Tuning a nanobody against a viral homing endonuclease

The target was a viral homing endonuclease, a type of enzyme that cuts DNA at long, specific sequences. The site combined strands near its N-terminus with helical segments and loops from further along the chain.

Target sequence: MNTEDEVWMPVPSKPGLMASSWGRVILPVREYKMPNGGVRRTRPRPTYGAKTKSSKTARHEYMGVCSLHFGNMKVHRMVCEAFHGPAPFAGAVVIHLDEDATNNRPSNLRWGTQKENLNMPGFIAYCKTRTGENSPVVKARKMKEQHGSA

Starting nanobody: QVQLVESGGGLVQPGGSLRLSCAASGSIGTRLQGGWYRQAPGKQRELVAHISAYGYINYADSVKGRFTISRDNAKNTVYLQMNSLKPEDTAVYYCNEYRGGPGSPEYGTFSYYTSWGQGTQVTVSS

The predicted pose of the binder on its target:
Amino acid sequence: MNTEDEVWMPVPSKPGLMASSWGRVILPVREYKMPNGGVRRTRPRPTYGAKTKSSKTARHEYMGVCSLHFGNMKVHRMVCEAFHGPAPFAGAVVIHLDEDATNNRPSNLRWGTQKENLNMPGFIAYCKTRTGENSPVVKARKMKEQHGSA
Amino acid sequence: QVQLVESGGGLVQPGGSLRLSCAASGSIGTRLQGGWYRQAPGKQRELVAHISAYGYINYADSVKGRFTISRDNAKNTVYLQMNSLKPEDTAVYYCNEYRGGPGSPEYGTFSYYTSWGQGTQVTVSS
Repeated sequence: MNTEDEVWMPVPSKPGLMASSWGRVILPVREYKMPNGGVRRTRPRPTYGAKTKSSKTARHEYMGVCSLHFGNMKVHRMVCEAFHGPAPFAGAVVIHLDEDATNNRPSNLRWGTQKENLNMPGFIAYCKTRTGENSPVVKARKMKEQHGSA
Repeated sequence: QVQLVESGGGLVQPGGSLRLSCAASGSIGTRLQGGWYRQAPGKQRELVAHISAYGYINYADSVKGRFTISRDNAKNTVYLQMNSLKPEDTAVYYCNEYRGGPGSPEYGTFSYYTSWGQGTQVTVSS
């Protein structure tokens, strides 16, 4: 796998926030006045975010970042906006082309509909394994995920 | 620094066509991306079409099938072909282009570039 130089782009909807071609984000420096008259300056560093689940099902994990100023953010939406433009319609979601929600490189992301997201081959295959539970599907799937994700 | 100049706006009858151009000049660099936005009186600026550095194109639902965005990298120009125009397309159209700066940001020591054109009026009325 080739390692490319990291490119940073602004996120238009969130002034000062930047996203990178590696799937990282960085918060802007903020200054706050303290009650004692001093000034506190934040020291942001690049981050991939932290794994978060959108529901109890493990199928839809995402990388999240929390900020006092911007609130909770999904890294894939920030990277997708920075490199592919703002969401083109209400309800647009980010589709991961390789179906790995921790891979937020912009070459792996596009805007799409929820219908498109639910019709991804891996999701369809997952649904079929749940209906055809004739073996230790959970264990086999975990072994496959550990082998393929390391 | 990049400067953007829009052109091609005007008055047109319903069903007509216009082509908008957004020419970029200055210190352009590579992997520019951006697109077209519009703002009607009393409304917020909205996306019309975006073209990414990776070749992905996105359209607002209201213009799909009628508008086409394209880019000529040799001329550093982004075009918006607008066909089958409707009165609700009346707005000031703005182009936007952006690119990250050189190097990696850390501790607020980063630069990036984003620029907006001055806007061009499109009026669709009978």

Residues are numbered sequentially along each chain, not by an antibody convention. All structures and outcomes were computed, with each effect inferred by comparing predicted interfaces, and nothing was measured.

At the start, the binder's CDR1 and CDR2 gathered around target A82, F83 and H84. Its CDR3 lay across target W8, P10 and M18, while framework residues met the loop carrying target P86, P88 and F89.

The first variant carried N58→A in CDR2, and in predicted binding the advantage went to the running best, then the starting design. The asparagine had hydrogen-bonded to the backbone of target H84 and rested against target P88. Alanine has neither the amide nor the reach, and the variant could not be placed with confidence. Either loss may have contributed.

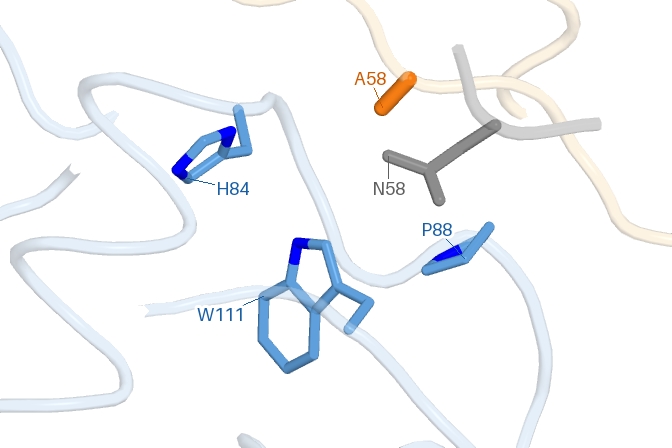
N58→A near target H84, P88 and W111, with the old side chain gray, the new one orange and target residues blue. These views use one predicted model apiece and draw its polar contacts as dashes; the description keeps to bonds found in a majority of the models.

For Y107→F in CDR3, the predicted outcome was a wash, and the tyrosine stayed. It had leaned on target R43 and R45 and hydrogen-bonded to the latter. Phenylalanine, lacking the hydroxyl, held no lasting contact, while binder Y56 gained a hydrogen bond to the backbone of target S107. Either that compensated or the arginine contacts were worth little.

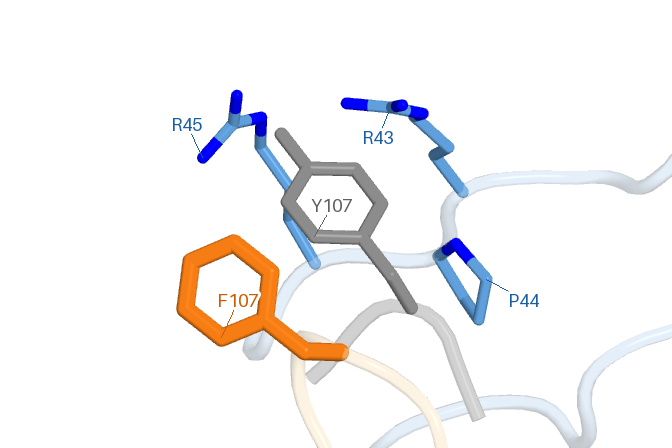
Y107→F beside target R43, P44 and R45.

Together, S52→T in CDR2 and Y98→Q, Y107→I and G108→A in CDR3 were predicted to make the binder stick far less tightly. Binder S52 had hydrogen-bonded to target H84, and Y98 had covered target P10 and P12 while bonding to the A82 backbone. Binder Y107 gave up its ring too, and G108 had only grazed target V29. No reliable pose emerged, and no single change could be blamed.

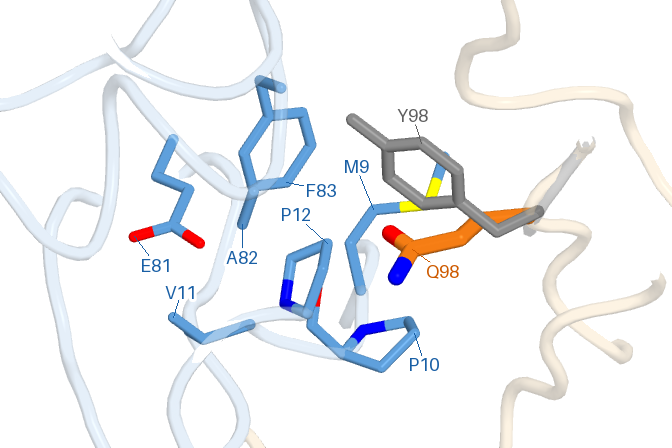
Y98→Q with target M9 to P12 and E81 to F83, the variant laid onto the earlier design's pose.

With S52→L plus G100→S, Y112→W and Y113→W in CDR3, the modelled interaction suffered badly, leaving no trustworthy pose. Leucine could not supply the serine's hydrogen bond to target H84. Binder G100 had skimmed target W8 to P10, Y112 had lain on target P10 and M18, and Y113 had no regular partner. Every change added bulk, so crowding was also plausible.

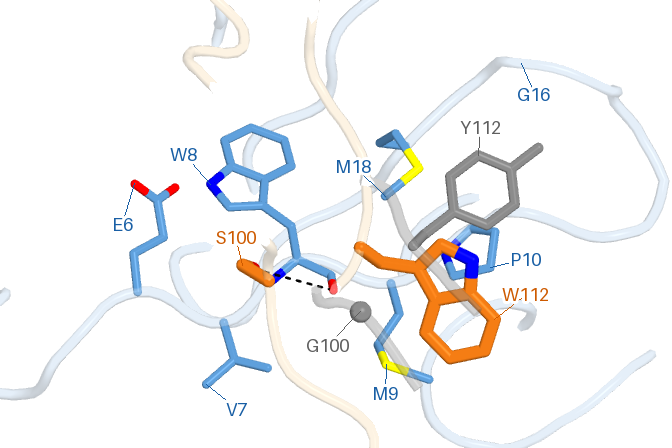
Y112→W and G100→S with target E6 to P10, G16 and M18.

Setting Q33→G in CDR1 and A53→W, Y54→Q and Y59→L in CDR2 against the running best gave the running best a large predicted advantage. Binder Q33 had pressed against target M9 and F83 and hydrogen-bonded to the A82 and F83 backbone, and Y54 had covered target F83, H84 and P106. Binder A53 had no steady contact, and Y59 just brushed target P88. Stripping both sets of contacts around F83 could explain the uncertain pose, though the new tryptophan might also have interfered.

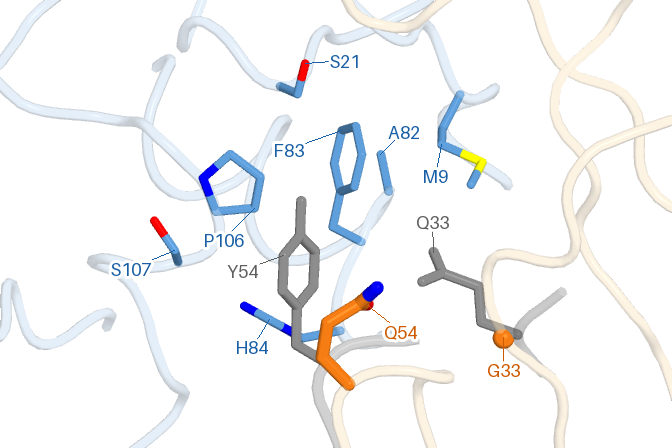
Y54→Q and Q33→G with target M9, S21, A82 to H84, P106 and S107, the variant laid onto the earlier design's pose.

The predicted outcome for P105→I in CDR3 was a loss. The proline had sat against target W8 and I26, and with isoleucine the placement became unreliable. Both residues are nonpolar, so I suspect that the proline's compact ring, or its restraint on the loop backbone, mattered.

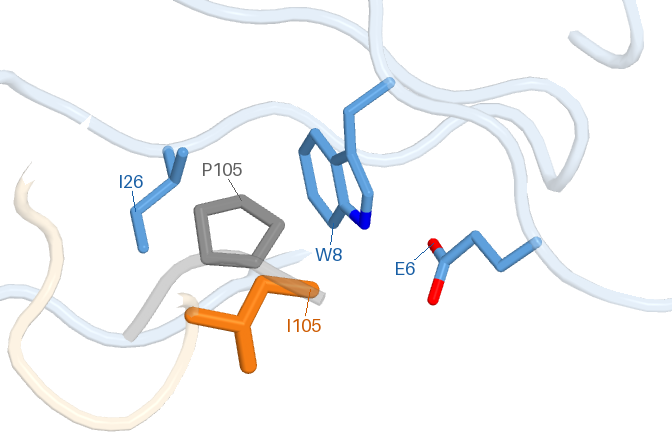
P105→I beside target E6, W8 and I26.

The combination of T30→Y in CDR1, Y56→E in CDR2, and G101→R and T114→D in CDR3 was expected to make the binder stick more tightly, and it became the running best. Binder Y30 reached target V7, where threonine had made no steady contact. Binder E56 kept the tyrosine's contacts with target H84 and R110, and an acid suits an arginine neighbor, although no salt bridge was seen. Binder R101 only brushed target V7 and W8, and D114 stayed clear. The credit could not be divided. Binder Y107 left target R43 and N58 lost its hydrogen bond, so that bond was apparently dispensable here.

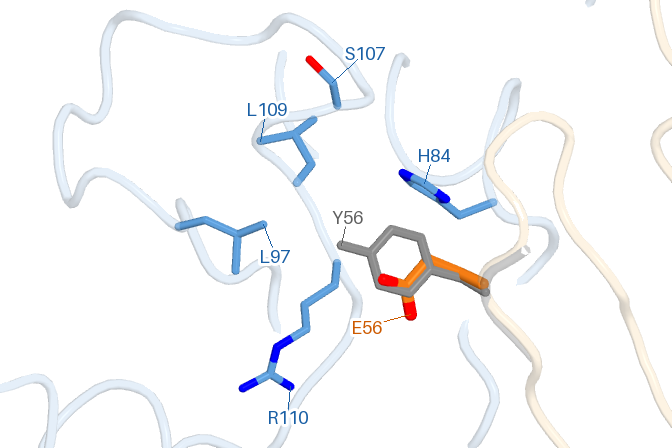
Y56→E with target H84, L97, S107, L109 and R110.

Under Y54→I plus R99→N, G100→T and S104→D in CDR3, the predicted interaction suffered severely, and no dependable pose remained. The binder's Y54 ring had spanned target F83, H84, P106 and S107, a breadth isoleucine would struggle to cover. The other positions had only light contact with target V7 to M9, but changing them could have reshaped CDR3.

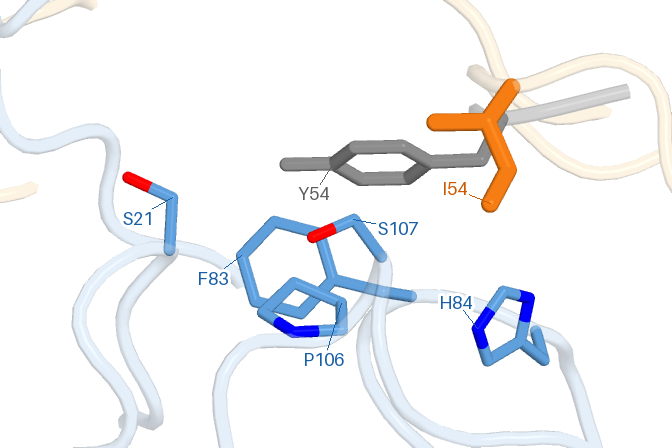
Y54→I with target S21, F83, H84, P106 and S107, the variant laid onto the earlier design's pose.

For A53→G against the running best, the predicted advantage went to the variant, which took its place. By this stage binder A53 had a backbone hydrogen bond with target F83. Glycine made no steady contact, while binder P102, over in CDR3, gained one with target D5. The local contacts did not explain the gain, though a more flexible CDR2 may have let the binder settle differently.

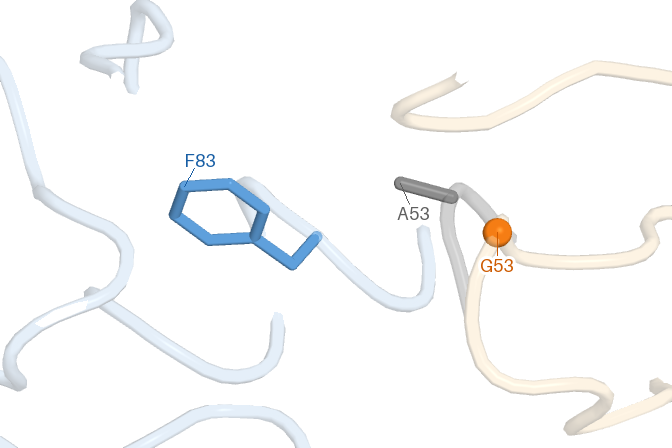
A53→G beside target F83.

The computed result of P102→L was a loss. The proline had touched target D5 and V7, whereas leucine kept only D5, and binder G103 lost its backbone hydrogen bond with target E6. In this version of CDR3, the swap seemed to loosen the loop's fit along the target's N-terminal segment.

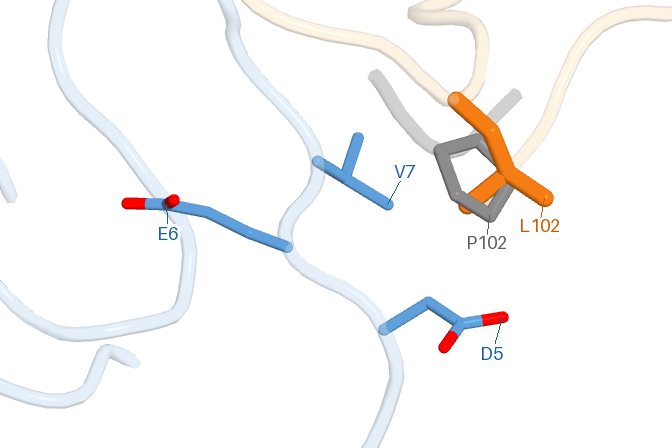
P102→L with target D5, E6 and V7.

Combining L32→I in CDR1, S52→R, and S104→N and E106→D in CDR3 left the binder predicted to hold far less tightly, with no credible pose. Binder L32 had nestled against target V7, M9 and F83, and S104 had grazed target W8. Binder E106 had formed a salt bridge with target R45, which a shorter aspartate might not reach. Arginine was also a very large replacement for the serine beside target H84. These effects could not be separated.

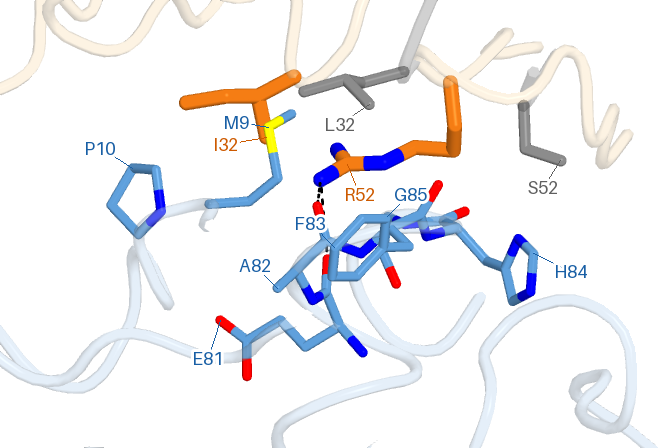
S52→R and L32→I with target M9, P10 and E81 to G85.

With H50→Y in CDR2, S52→T, P105→A and Y112→F, the modelled interaction suffered greatly and the pose was again uncertain. Binder H50 had lain against target H84 and G85 and hydrogen-bonded to the H84 backbone, a geometry the longer tyrosine would be unlikely to reproduce. The variant also added a methyl to the serine next to target H84, removed the proline ring from target W8 and I26, and took the hydroxyl off the tyrosine over target P10 and M18.

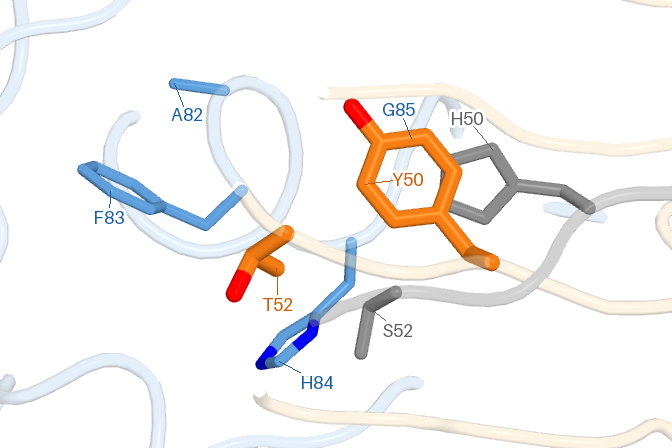
H50→Y and S52→T with target A82 to G85.

Comparing Y30→Q, S52→T, Y54→K and Y112→N with the running best, predicted binding strongly favored the running best. The binder adopted a different pose, in which none of these positions held a steady contact. Binder Y30 had met target D5 and V7, hydrogen-bonding to D5. Binder S52 and Y54 had flanked target H84, and Y112 had covered target P10 and M18. Trading so much aromatic surface for flexible polar side chains probably weakened the original arrangement.

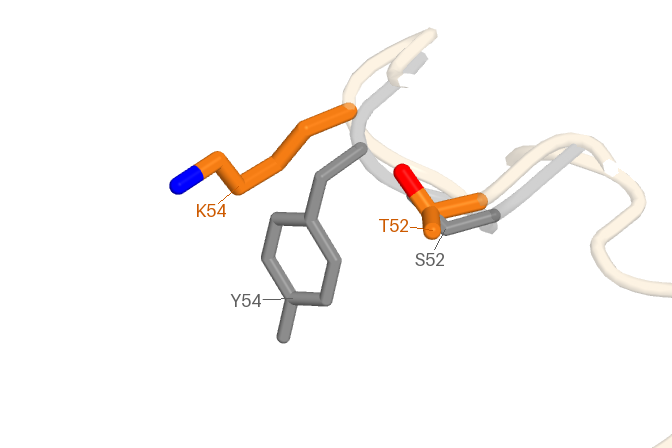
Y54→K and S52→T, the old binder laid onto the new pose, with no target residue close enough to draw.

The predicted outcome for Y98→R, P102→L, E106→Q and Y107→S, all in CDR3, was a large gain, and all were carried forward. Binder Y98 had by now been resting only on target M9. Arginine, a long hydrogen-bond donor well suited to carbonyl oxygens, bonded to the backbone of target P10 and A82 and lay against P12. Binder L102 kept the proline's contacts with target D5 and V7, Q106 gave up the salt bridge to target R45, and position 107 remained unengaged.

Elsewhere, binder Q33 gained a hydrogen bond to the target F83 backbone, R101 paired backbone to backbone with target W8, and P105 reached target M18. Binder G103 lost its bond to target W8, and F110 left target W8 and M18. The new arginine was an attractive explanation, but it was never tested alone. Since P102→L had lost by itself, its cost was either outweighed or dependent on its neighbors.

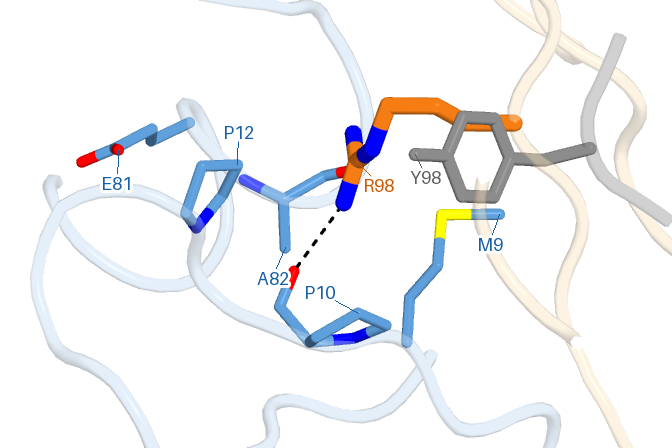
Y98→R with target M9, P10, P12, E81 and A82.

On its own, S111→E in CDR3 was predicted to make the binder stick far less tightly. Neither residue made steady contact with the target, and the only addition was binder R98 touching target M9. The contacts did not account for so large a drop.

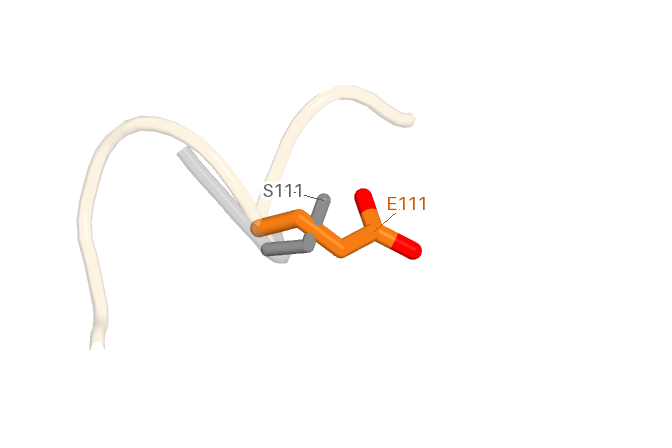
S111→E, with no target residue close enough to draw.

With Q33→Y, G100→V, L102→V and P105→I, the predicted interaction suffered heavily and the pose shifted. Binder Y33 moved to target G85, abandoning the glutamine's contacts with M9 and F83 and its backbone hydrogen bonds. Binder H50 lost its hold on target H84 and G85. Binder V100 now met target M9 and P10, V102 moved from target D5 and V7 to M18, and I105 added target I26 to W8 and M18. Binder Y30 and L32 also gained target M9, and Y112 gained target P10. The new nonpolar contacts apparently could not make up for the disrupted polar ones.

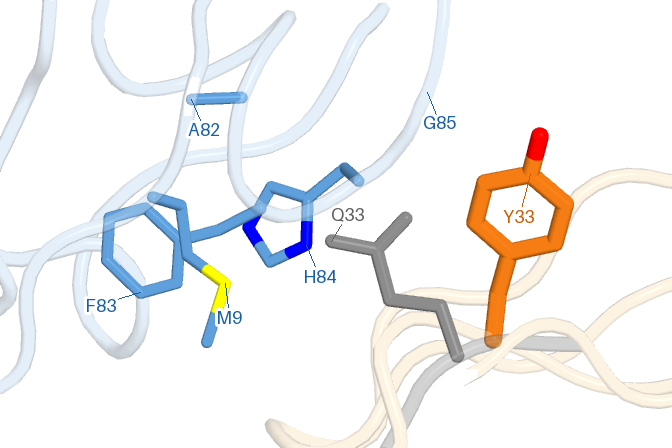
Q33→Y with target M9 and A82 to G85.

The best design overall was therefore the one that introduced R98. It carried T30→Y, A53→G, Y56→E, Y98→R, G101→R, P102→L, E106→Q, Y107→S and T114→D. Its interface was modelled with confidence, and it was predicted to bind far better than the start.

Final nanobody: QVQLVESGGGLVQPGGSLRLSCAASGSIGYRLQGGWYRQAPGKQRELVAHISGYGEINYADSVKGRFTISRDNAKNTVYLQMNSLKPEDTAVYYCNERRGRLGSPQSGTFSYYDSWGQGTQVTVSS

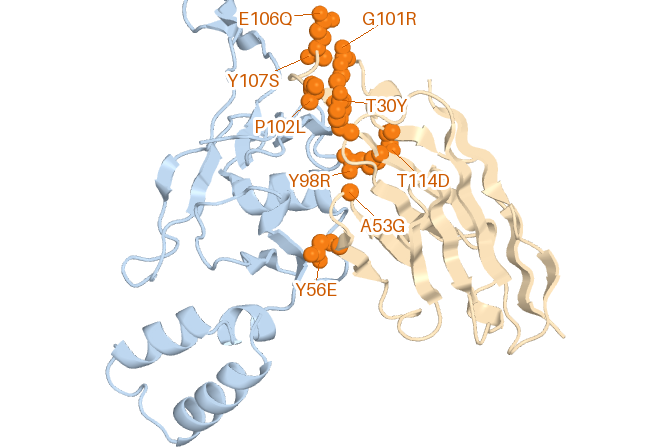
The final complex, with the target pale blue, the binder pale orange and side chains that differ from the start as orange spheres.

The predictions favor a binder that offers well-placed hydrogen-bonding groups to target A82 to H84. That means glutamine at binder position 33, histidine at 50, a small serine at 52, and arginine at 98 linking the target's A82 and P10 backbone. They also favor a broad aromatic ring at binder 54 over target F83, H84 and P106. These preferences came from combined changes, so each is tentative. Single changes supported glycine at binder 53, asparagine at 58 near target P88, and proline at 105 against target W8.

Along the target's N-terminal strand, the favored design supplied nonpolar surface, with binder Y30 and L102 at target V7 and binder F110 and Y113 at target P10, plus backbone pairing between binder R101 and target W8. Contacts with target R43 and R45 appeared expendable. The predictions argue against glutamate at binder 111 and, less directly, against larger side chains at 52 and 100 or extra nonpolar contact that costs the hydrogen bonds around target H84.